Interviewer: Which surface of the target does this binder cover?

Designer: A mostly helical face of the phosphocarrier protein HPr, where hydrophobic side chains lie among charged ones. The binder is a nanobody. Every structure and binding verdict here is computed, not measured.

Interviewer: The target sequence is: MYEKTVVVKNKTGLHARPAAMFVQTANKFKSEIFIEKEGKKVNAKSIMGVMSLAVSQGTTITISAQGEDEKDAVEALVELVESKFGEE

The starting nanobody is: QGQLVESGGGLVQPGGSLRLSCADAGSTILFLFKAWYRQAPGKERELVARILSSGTTIYADFVKGRFTISRDNAKSTLYLQMNSLKPEDTAMYYCARIDINPGNLRDYWGQGTRVTVSA

Modelled complex:
């Protein structure tokens, strides 16, 4: 199992298109992947799950993965969050 | 497309080395990662190595320390140093870049360079 914590800094958080990009990225990996906010943990490959967290700007999230590509998956998703999903 | 051009492939004996290059002159925007993939005849395309925009490197298990991914940002070039080559490394090698645009991810692929490892 591998995990990292990151702060969401893009203006729209994990709503709509950022959530879709997050899920799209998560689905590139074979590992089970989870995202957690304030104790609520959901499947990172589920658009409905990710949107249910209502992650806004400034929120700290934990991204975790379990599987053969667990480090690759977490690092890629953290990179996407840190890029602010291409938003200014 | 047309912005990624691989070179450096060829025929090499087992135990030999090759350095693959990927010219990526069109990469001026935010990217998620750059990577090398390979596809052997009759097999699915598989990851060889990934380098994130942060510089973090990830290698497939079969690499076992034999290959090194690197980039030269000044030359907009991605490299794969391949040492201790084995016959099972025979494949078409592709470079790829995943760009982050607002609202979507965009994949770019090269046309590939052939690597053949045989006695």
């Amino acid at each position: 199992m591998y995990e990292k914590t990151v702060v969401v800094k893009n203006k729209t958080g994990l709503h709509a298109r950022p959530a879709a990009m997050f899920v799209q990225t998560a689905n590139k990996f074979k590992s089970e992947i989870f995202i957690e906010k304030e104790g609520k943990k959901v499947n990172a490959k589920s658009i409905m799950g990710v949107m249910s967290l209502a992650v806004s700007q400034g929120t700290t999230i934990t991204i975790s993965a379990q599987g053969e590509d667990e480090k690759d998956a977490v690092e890629a998703l953290v990179e996407l969050v840190e890029s602010k999903f291409g938003e200014e | 497309q047309g912005q990624l051009v691989e070179s450096g492939g060829g025929l090499v004996q087992p135990g030999g080395s090759l350095r693959l290059s990927c010219a990526d002159a069109g990469s001026t925007i935010l990217f998620l990662f750059k990577a090398w993939y390979r596809q052997a005849p009759g097999k699915e395309r598989e990851l060889v190595a990934r380098i994130l925009s942060s510089g973090t490197t990830i290698y497939a298990d079969f690499v076992k320390g034999r290959f090194t991914i690197s980039r030269d940002n000044a030359k907009s070039t991605l490299y794969l140093q391949m040492n201790s080559l084995k016959p099972e490394d025979t494949a078409m090698y592709y470079c790829a870049r995943i760009d982050i645009n607002p609202g979507n991810l965009r994949d770019y692929w090269g046309q590939g360079t052939r690597v053949t490892v045989s006695a």

Numbering runs sequentially along each chain, not by an antibody scheme. In the binder's CDR2, R50 rests against target F29 and forms a salt bridge with D72, while S54 hydrogen-bonds to target E79. Does R50N with S54H strengthen the binder's hold?

Designer: No, predicted binding gets much weaker, with no reliable pose. Asparagine cannot keep the salt bridge, and histidine may not fit where serine does, but their effects can't be separated.

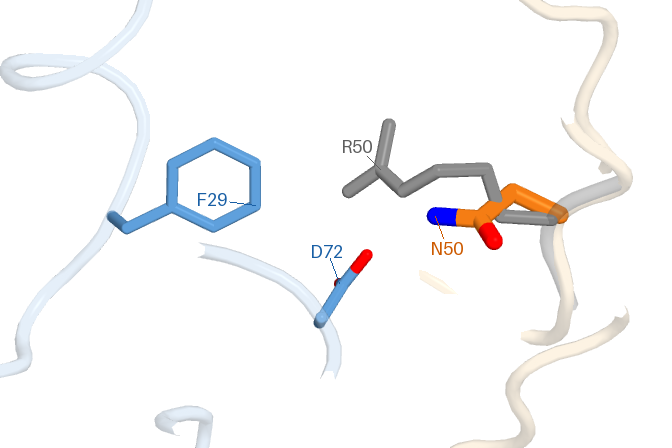
R50N is overlaid on the earlier pose, with the old side chain gray, the new one orange, and target F29 and D72 blue. These views use one predicted model apiece and draw its polar contacts as dashes; the text counts only contacts that most of the models share.

Interviewer: In CDR3, I100 contacts target L80 and F85, and G103 grazes target R17, M21 and F85. I100V with G103E: gain, loss, or wash?

Designer: A predicted loss, and the placement is uncertain. Valine may fall short of the hydrophobic patch, or the loop may need glycine's flexibility.

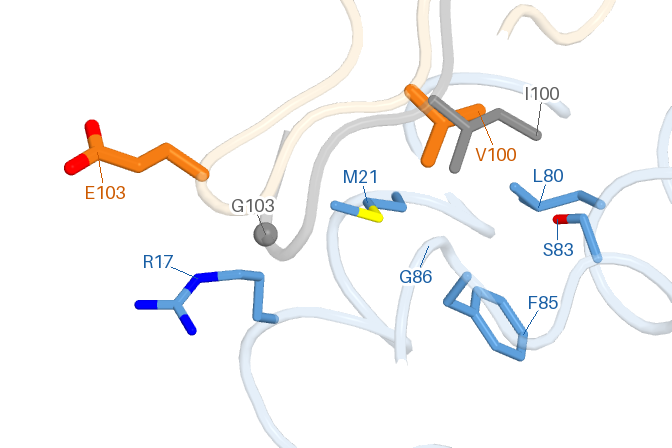
I100V and G103E appear with target R17, M21, L80 and F85.

Interviewer: True or false: R50E with I100L, changing the binder's contacts with target D72 and L80, makes it a weaker binder.

Designer: True, much weaker in the prediction, with no dependable pose. Glutamate beside target D72 would turn attraction into repulsion, though leucine's share isn't isolated.

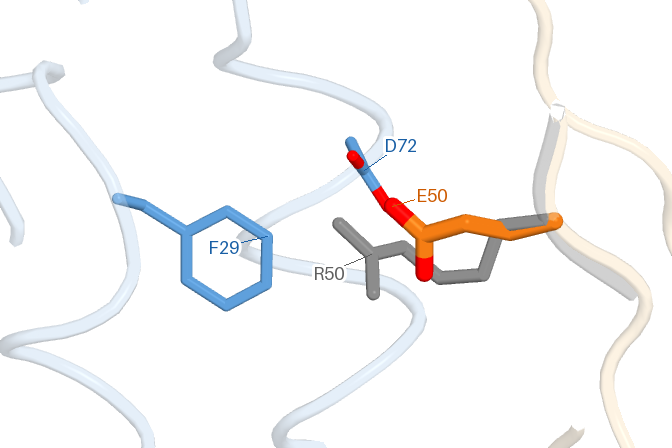
R50E is overlaid on the earlier pose beside target F29 and D72.

Interviewer: L52 in CDR2 lies against target E75, A76 and E79. Does L52T strengthen the hold?

Designer: No, computed binding weakens, and the pose is unresolved. Leucine probably covers the alanine and the glutamates' carbon stems, which a short, polar threonine would do poorly.

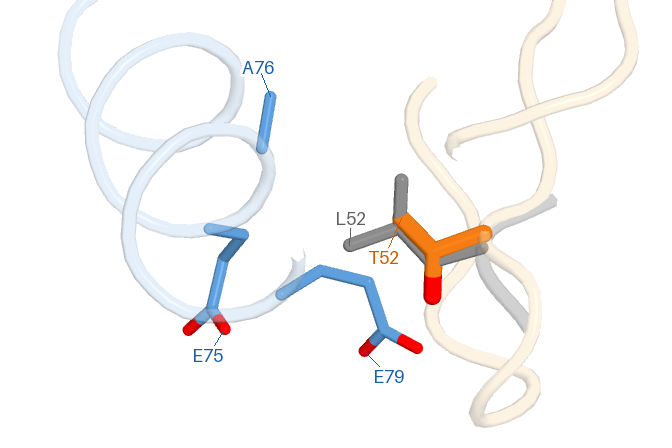
L52T appears with target E75, A76 and E79.

Interviewer: Next to that leucine, binder S53 hydrogen-bonds to target E79. Quick check on L52A with S53G: gain, loss, or wash?

Designer: A modelled loss, without a trustworthy pose. Both substitutions remove side-chain atoms, so lost packing, a lost hydrogen bond or a looser loop could each contribute.

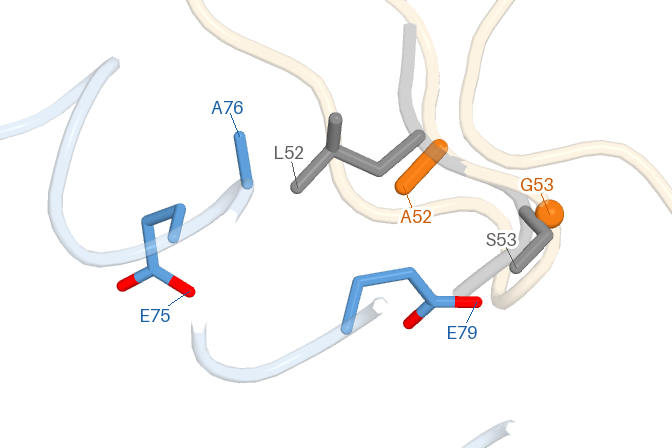
L52A and S53G appear with target E75, A76 and E79.

Interviewer: In CDR3, L105 touches target M21 and Q24, and G103 skims target R17. True or false: G103K with L105V weakens binding.

Designer: True, predicted binding falls sharply, and no clear pose emerges. Lysine might repel target R17, and valine might not reach the helix.

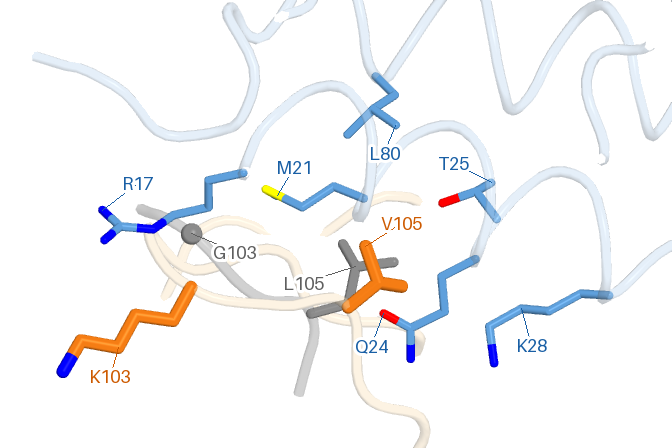
L105V and G103K appear with target R17, M21, Q24 and T25.

Interviewer: L30 in CDR1 brushes target S83 and G86, and binder I100 meets target L80 and F85. Does L30I with I100L strengthen the hold?

Designer: No, predicted binding stays roughly where it was, so the start remains the running best. I30 makes no steady contact, and L100 lightly touches target M21, L80, S83 and G86. Leucine seems tolerated, which points to R50E as the main problem in the earlier pair.

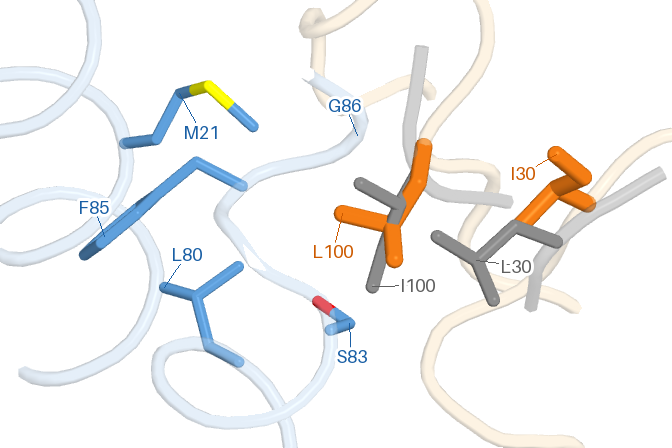
I100L and L30I appear with target M21, L80, S83 and G86.

Interviewer: I58 in CDR2 sits against target D72. I58A: gain, loss, or wash?

Designer: A predicted gain, and this variant becomes the running best. Alanine still touches D72, so the contacts don't explain it. Possibly a smaller side chain eases crowding around the salt bridge.

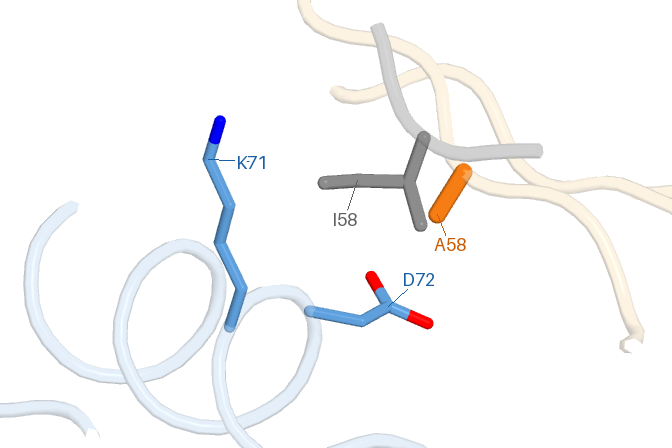
I58A appears with target K71 and D72.

Interviewer: With A58 carried forward, take binder L52, over target A76, and binder I100, over target L80 and F85. True or false: L52V with I100T weakens binding.

Designer: True, by a large computed margin, and the pose is uncertain. Both side chains shorten and one turns polar, plausibly thinning two hydrophobic contacts at once.

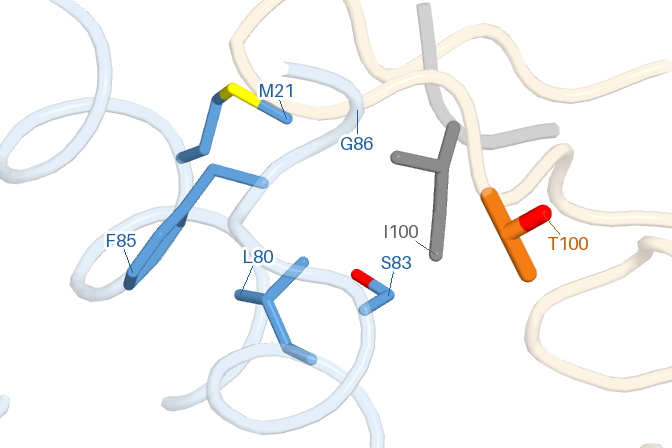
I100T is overlaid on the earlier pose near target M21, L80 and F85.

Interviewer: Binder R50 pairs with target D72, while P102 in CDR3 just reaches target F85 and G86. Does R50Y with P102S strengthen the hold?

Designer: No, expected binding is far weaker, with no settled placement. Tyrosine offers bulk but no positive charge, which again suggests the salt bridge matters. Losing proline's rigidity may also cost something.

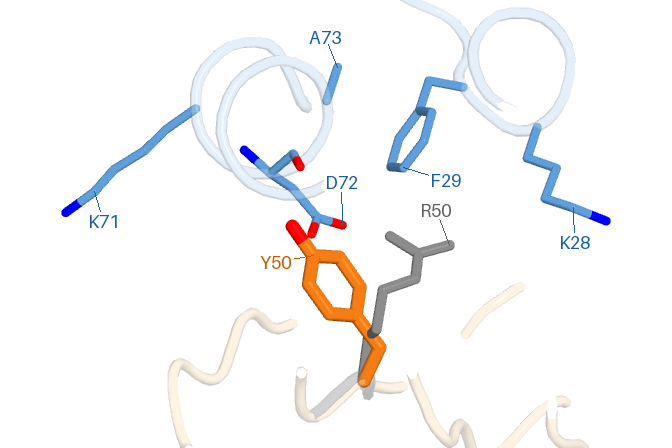
R50Y is overlaid on the earlier pose near target K28, F29 and D72.

Interviewer: In the running best, CDR1's L32 contacts target T25, E79 and L80, and binder S54 hydrogen-bonds to E79. L32R with S54F: gain, loss, or wash?

Designer: A large predicted loss, leaving no reliable pose. Arginine may push a charge into a partly hydrophobic spot, and phenylalanine lacks serine's hydroxyl. Either could be responsible.

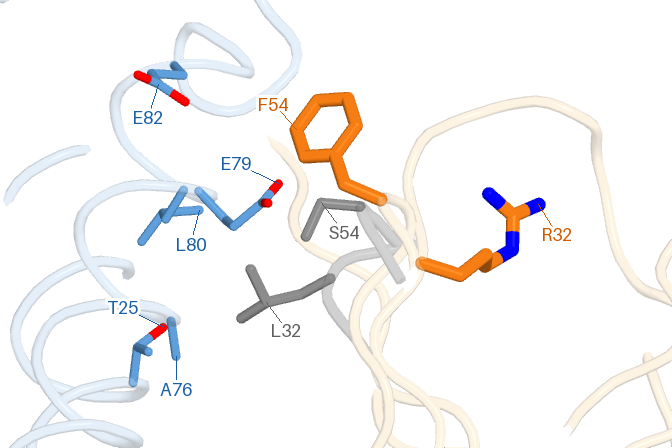
L32R and S54F are overlaid on the earlier pose near target T25, E79 and L80.

Interviewer: True or false: L52F, replacing the binder leucine against target E75, A76 and E79, weakens binding.

Designer: True, it is modelled as weaker. The ring touches the same residues, but binder L32 loses contact with target T25. The extra bulk may shift how the nanobody sits.

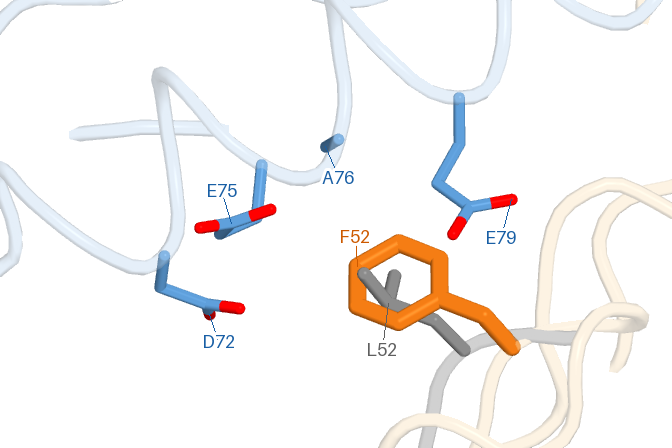
L52F appears with target D72, E75, A76 and E79.

Interviewer: Does L52K, at that same contact with target E75, A76 and E79, strengthen the hold?

Designer: No, predicted binding gets much weaker, and the pose is unresolved. Despite the acidic neighbours, this spot seems to reward nonpolar packing, and burying a lysine would be costly.

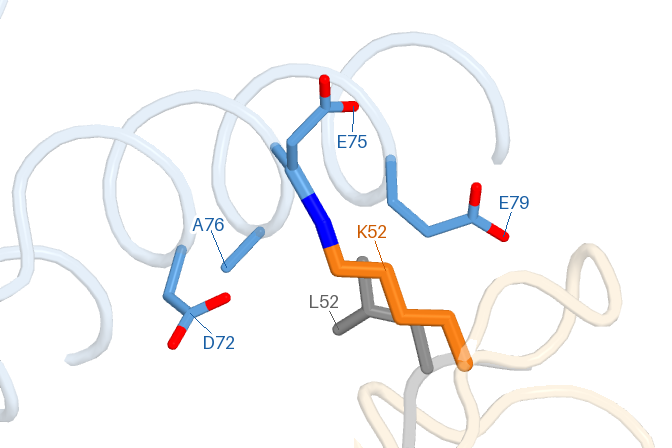
L52K appears with target D72, E75, A76 and E79.

Interviewer: In CDR3, N101 grazes target M21 and F85, and L105 now lies against target M21, Q24 and T25. N101G with L105Y: gain, loss, or wash?

Designer: A computed gain, and both join the running best. The G101 backbone hydrogen-bonds to target R17. Y105 contacts target M21, Q24 and K28 and hydrogen-bonds to T25. Binder I100 trades target F85 for M21, and binder L32 loses target T25. Glycine may let the loop settle while tyrosine adds surface and a hydroxyl, but neither earns the credit alone.

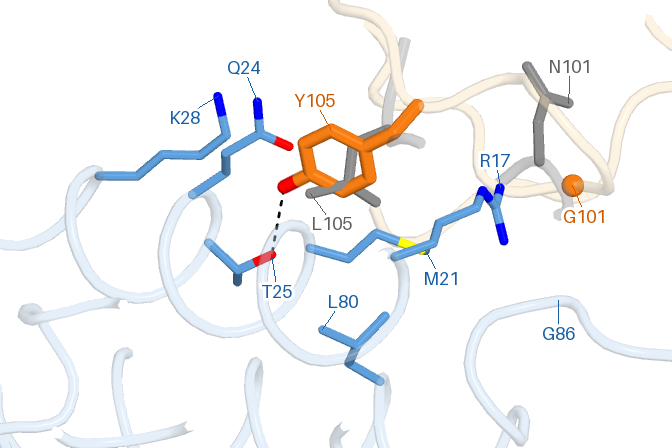
L105Y and N101G appear with target R17, M21, Q24, T25 and K28.

Interviewer: True or false: Y105Q, replacing the tyrosine along target M21, Q24, T25 and K28, weakens binding.

Designer: True, predicted binding drops steeply, with no dependable pose. Glutamine can hydrogen-bond too, so it probably lacks the hydrophobic bulk that tyrosine and leucine supply.

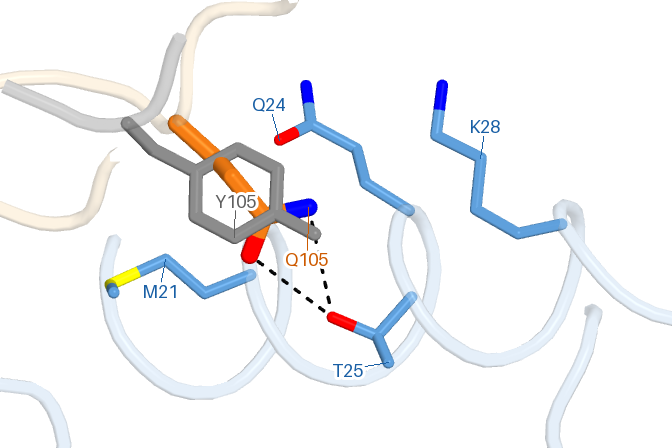
Y105Q appears with target M21, Q24, T25 and K28.

Interviewer: Binder S53 hydrogen-bonds to target E79, and I98 in CDR3 leans on target K28. Does S53N with I98V strengthen the hold?

Designer: Yes, it strengthens predicted binding, and both enter the running best. N53 makes a backbone hydrogen bond to E79, V98 only brushes K28, and binder L32 regains target T25. The interface may seat better, though which substitution helps is unclear.

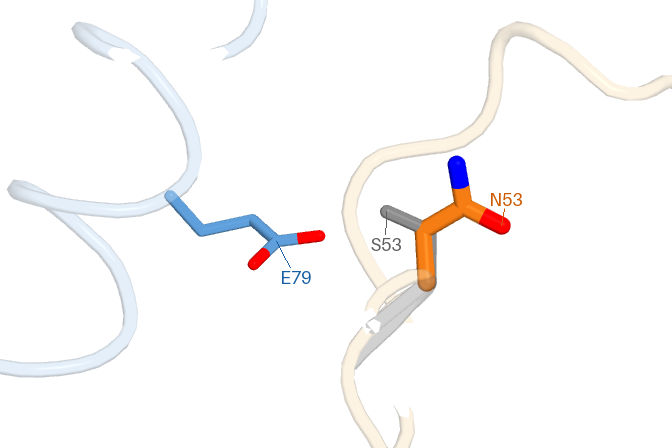
S53N appears with target E79.

Interviewer: In this background, binder L52 still covers target E75, A76 and E79. L52F here: gain, loss, or wash?

Designer: A predicted loss. Phenylalanine keeps those contacts, but binder L32 loses target T25, and binder N53 loses its backbone bond to E79. Once more, the ring seems to disturb contacts beyond its own.

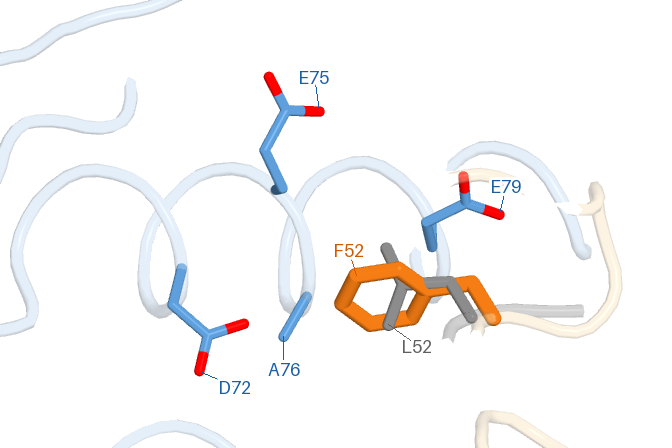
L52F appears in this background with target D72, E75, A76 and E79.

Interviewer: F33 in CDR1 rests on target K28. True or false: F33R weakens binding.

Designer: True, it is computed to be far weaker, with no clear placement. The ring likely lies along the lysine's carbon chain, whereas arginine would bring like charges together.

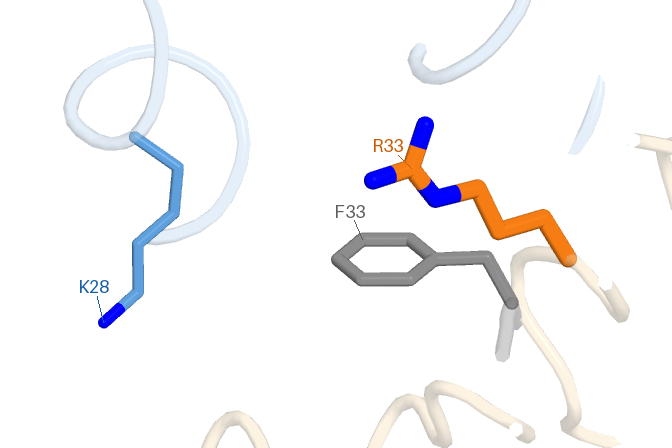
F33R appears with target K28.

Interviewer: Take binder F33, on target K28, and binder L52, on target E75, A76 and E79. Does F33Y with L52T strengthen the hold?

Designer: No, predicted binding gets much weaker, and the pose is uncertain. L52T alone is unfavorable in the starting design, so it probably contributes. Tyrosine's effect isn't isolated.

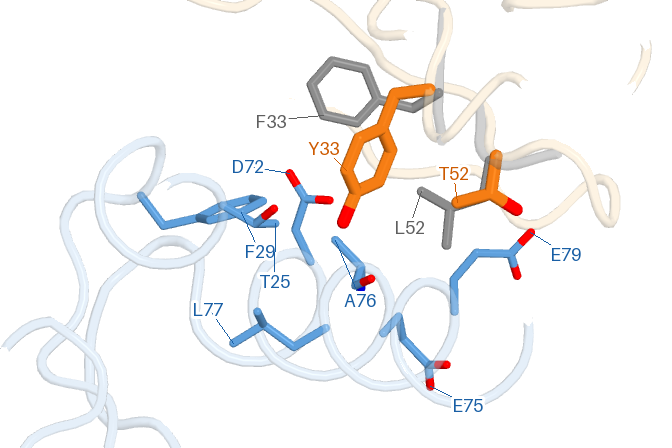
L52T and F33Y are overlaid on the earlier pose near target T25, F29, E75, A76 and E79.

Interviewer: Which variant ranks best overall?

Designer: The one carrying S53N, I58A, I98V, N101G and L105Y. Its predicted binding is far better than the start's, and its interface is modelled with confidence. Its sequence is: QGQLVESGGGLVQPGGSLRLSCADAGSTILFLFKAWYRQAPGKERELVARILNSGTTAYADFVKGRFTISRDNAKSTLYLQMNSLKPEDTAMYYCARVDIGPGNYRDYWGQGTRVTVSA

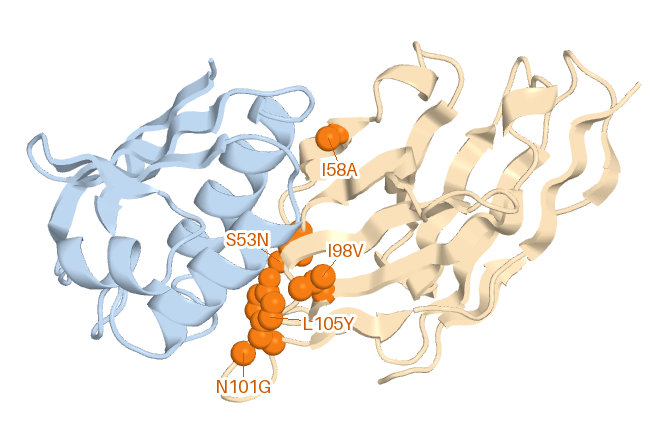
The whole complex shows the target in pale blue and the binder in pale orange, with side chains that differ from the start as orange spheres.

Interviewer: What does this target want from a binder?

Designer: Along the target's acidic helix, the predictions favor arginine at binder position 50 to pair with target D72, and a small alanine at 58. Binder position 52 does best with leucine over target A76, ahead of shorter, aromatic or charged replacements. Binder N53 and S54 supply hydrogen bonds to target E79, while binder L32 spans target T25, E79 and L80.

Across the rest of the face, they favor isoleucine or leucine at binder position 100, near target M21 and L80. They also favor glycine at 101 together with tyrosine at 105, which hydrogen-bond to target R17 and T25 respectively. Target K28 is met by the ring of binder F33 and a salt bridge from binder D107, though no variant tests that aspartate.

They argue against giving up the charge at binder position 50, putting a positive charge at 33 or 52, and swapping the ring at 105 for glutamine. Shortening position 100 also looks unfavorable, though that evidence comes only from paired substitutions.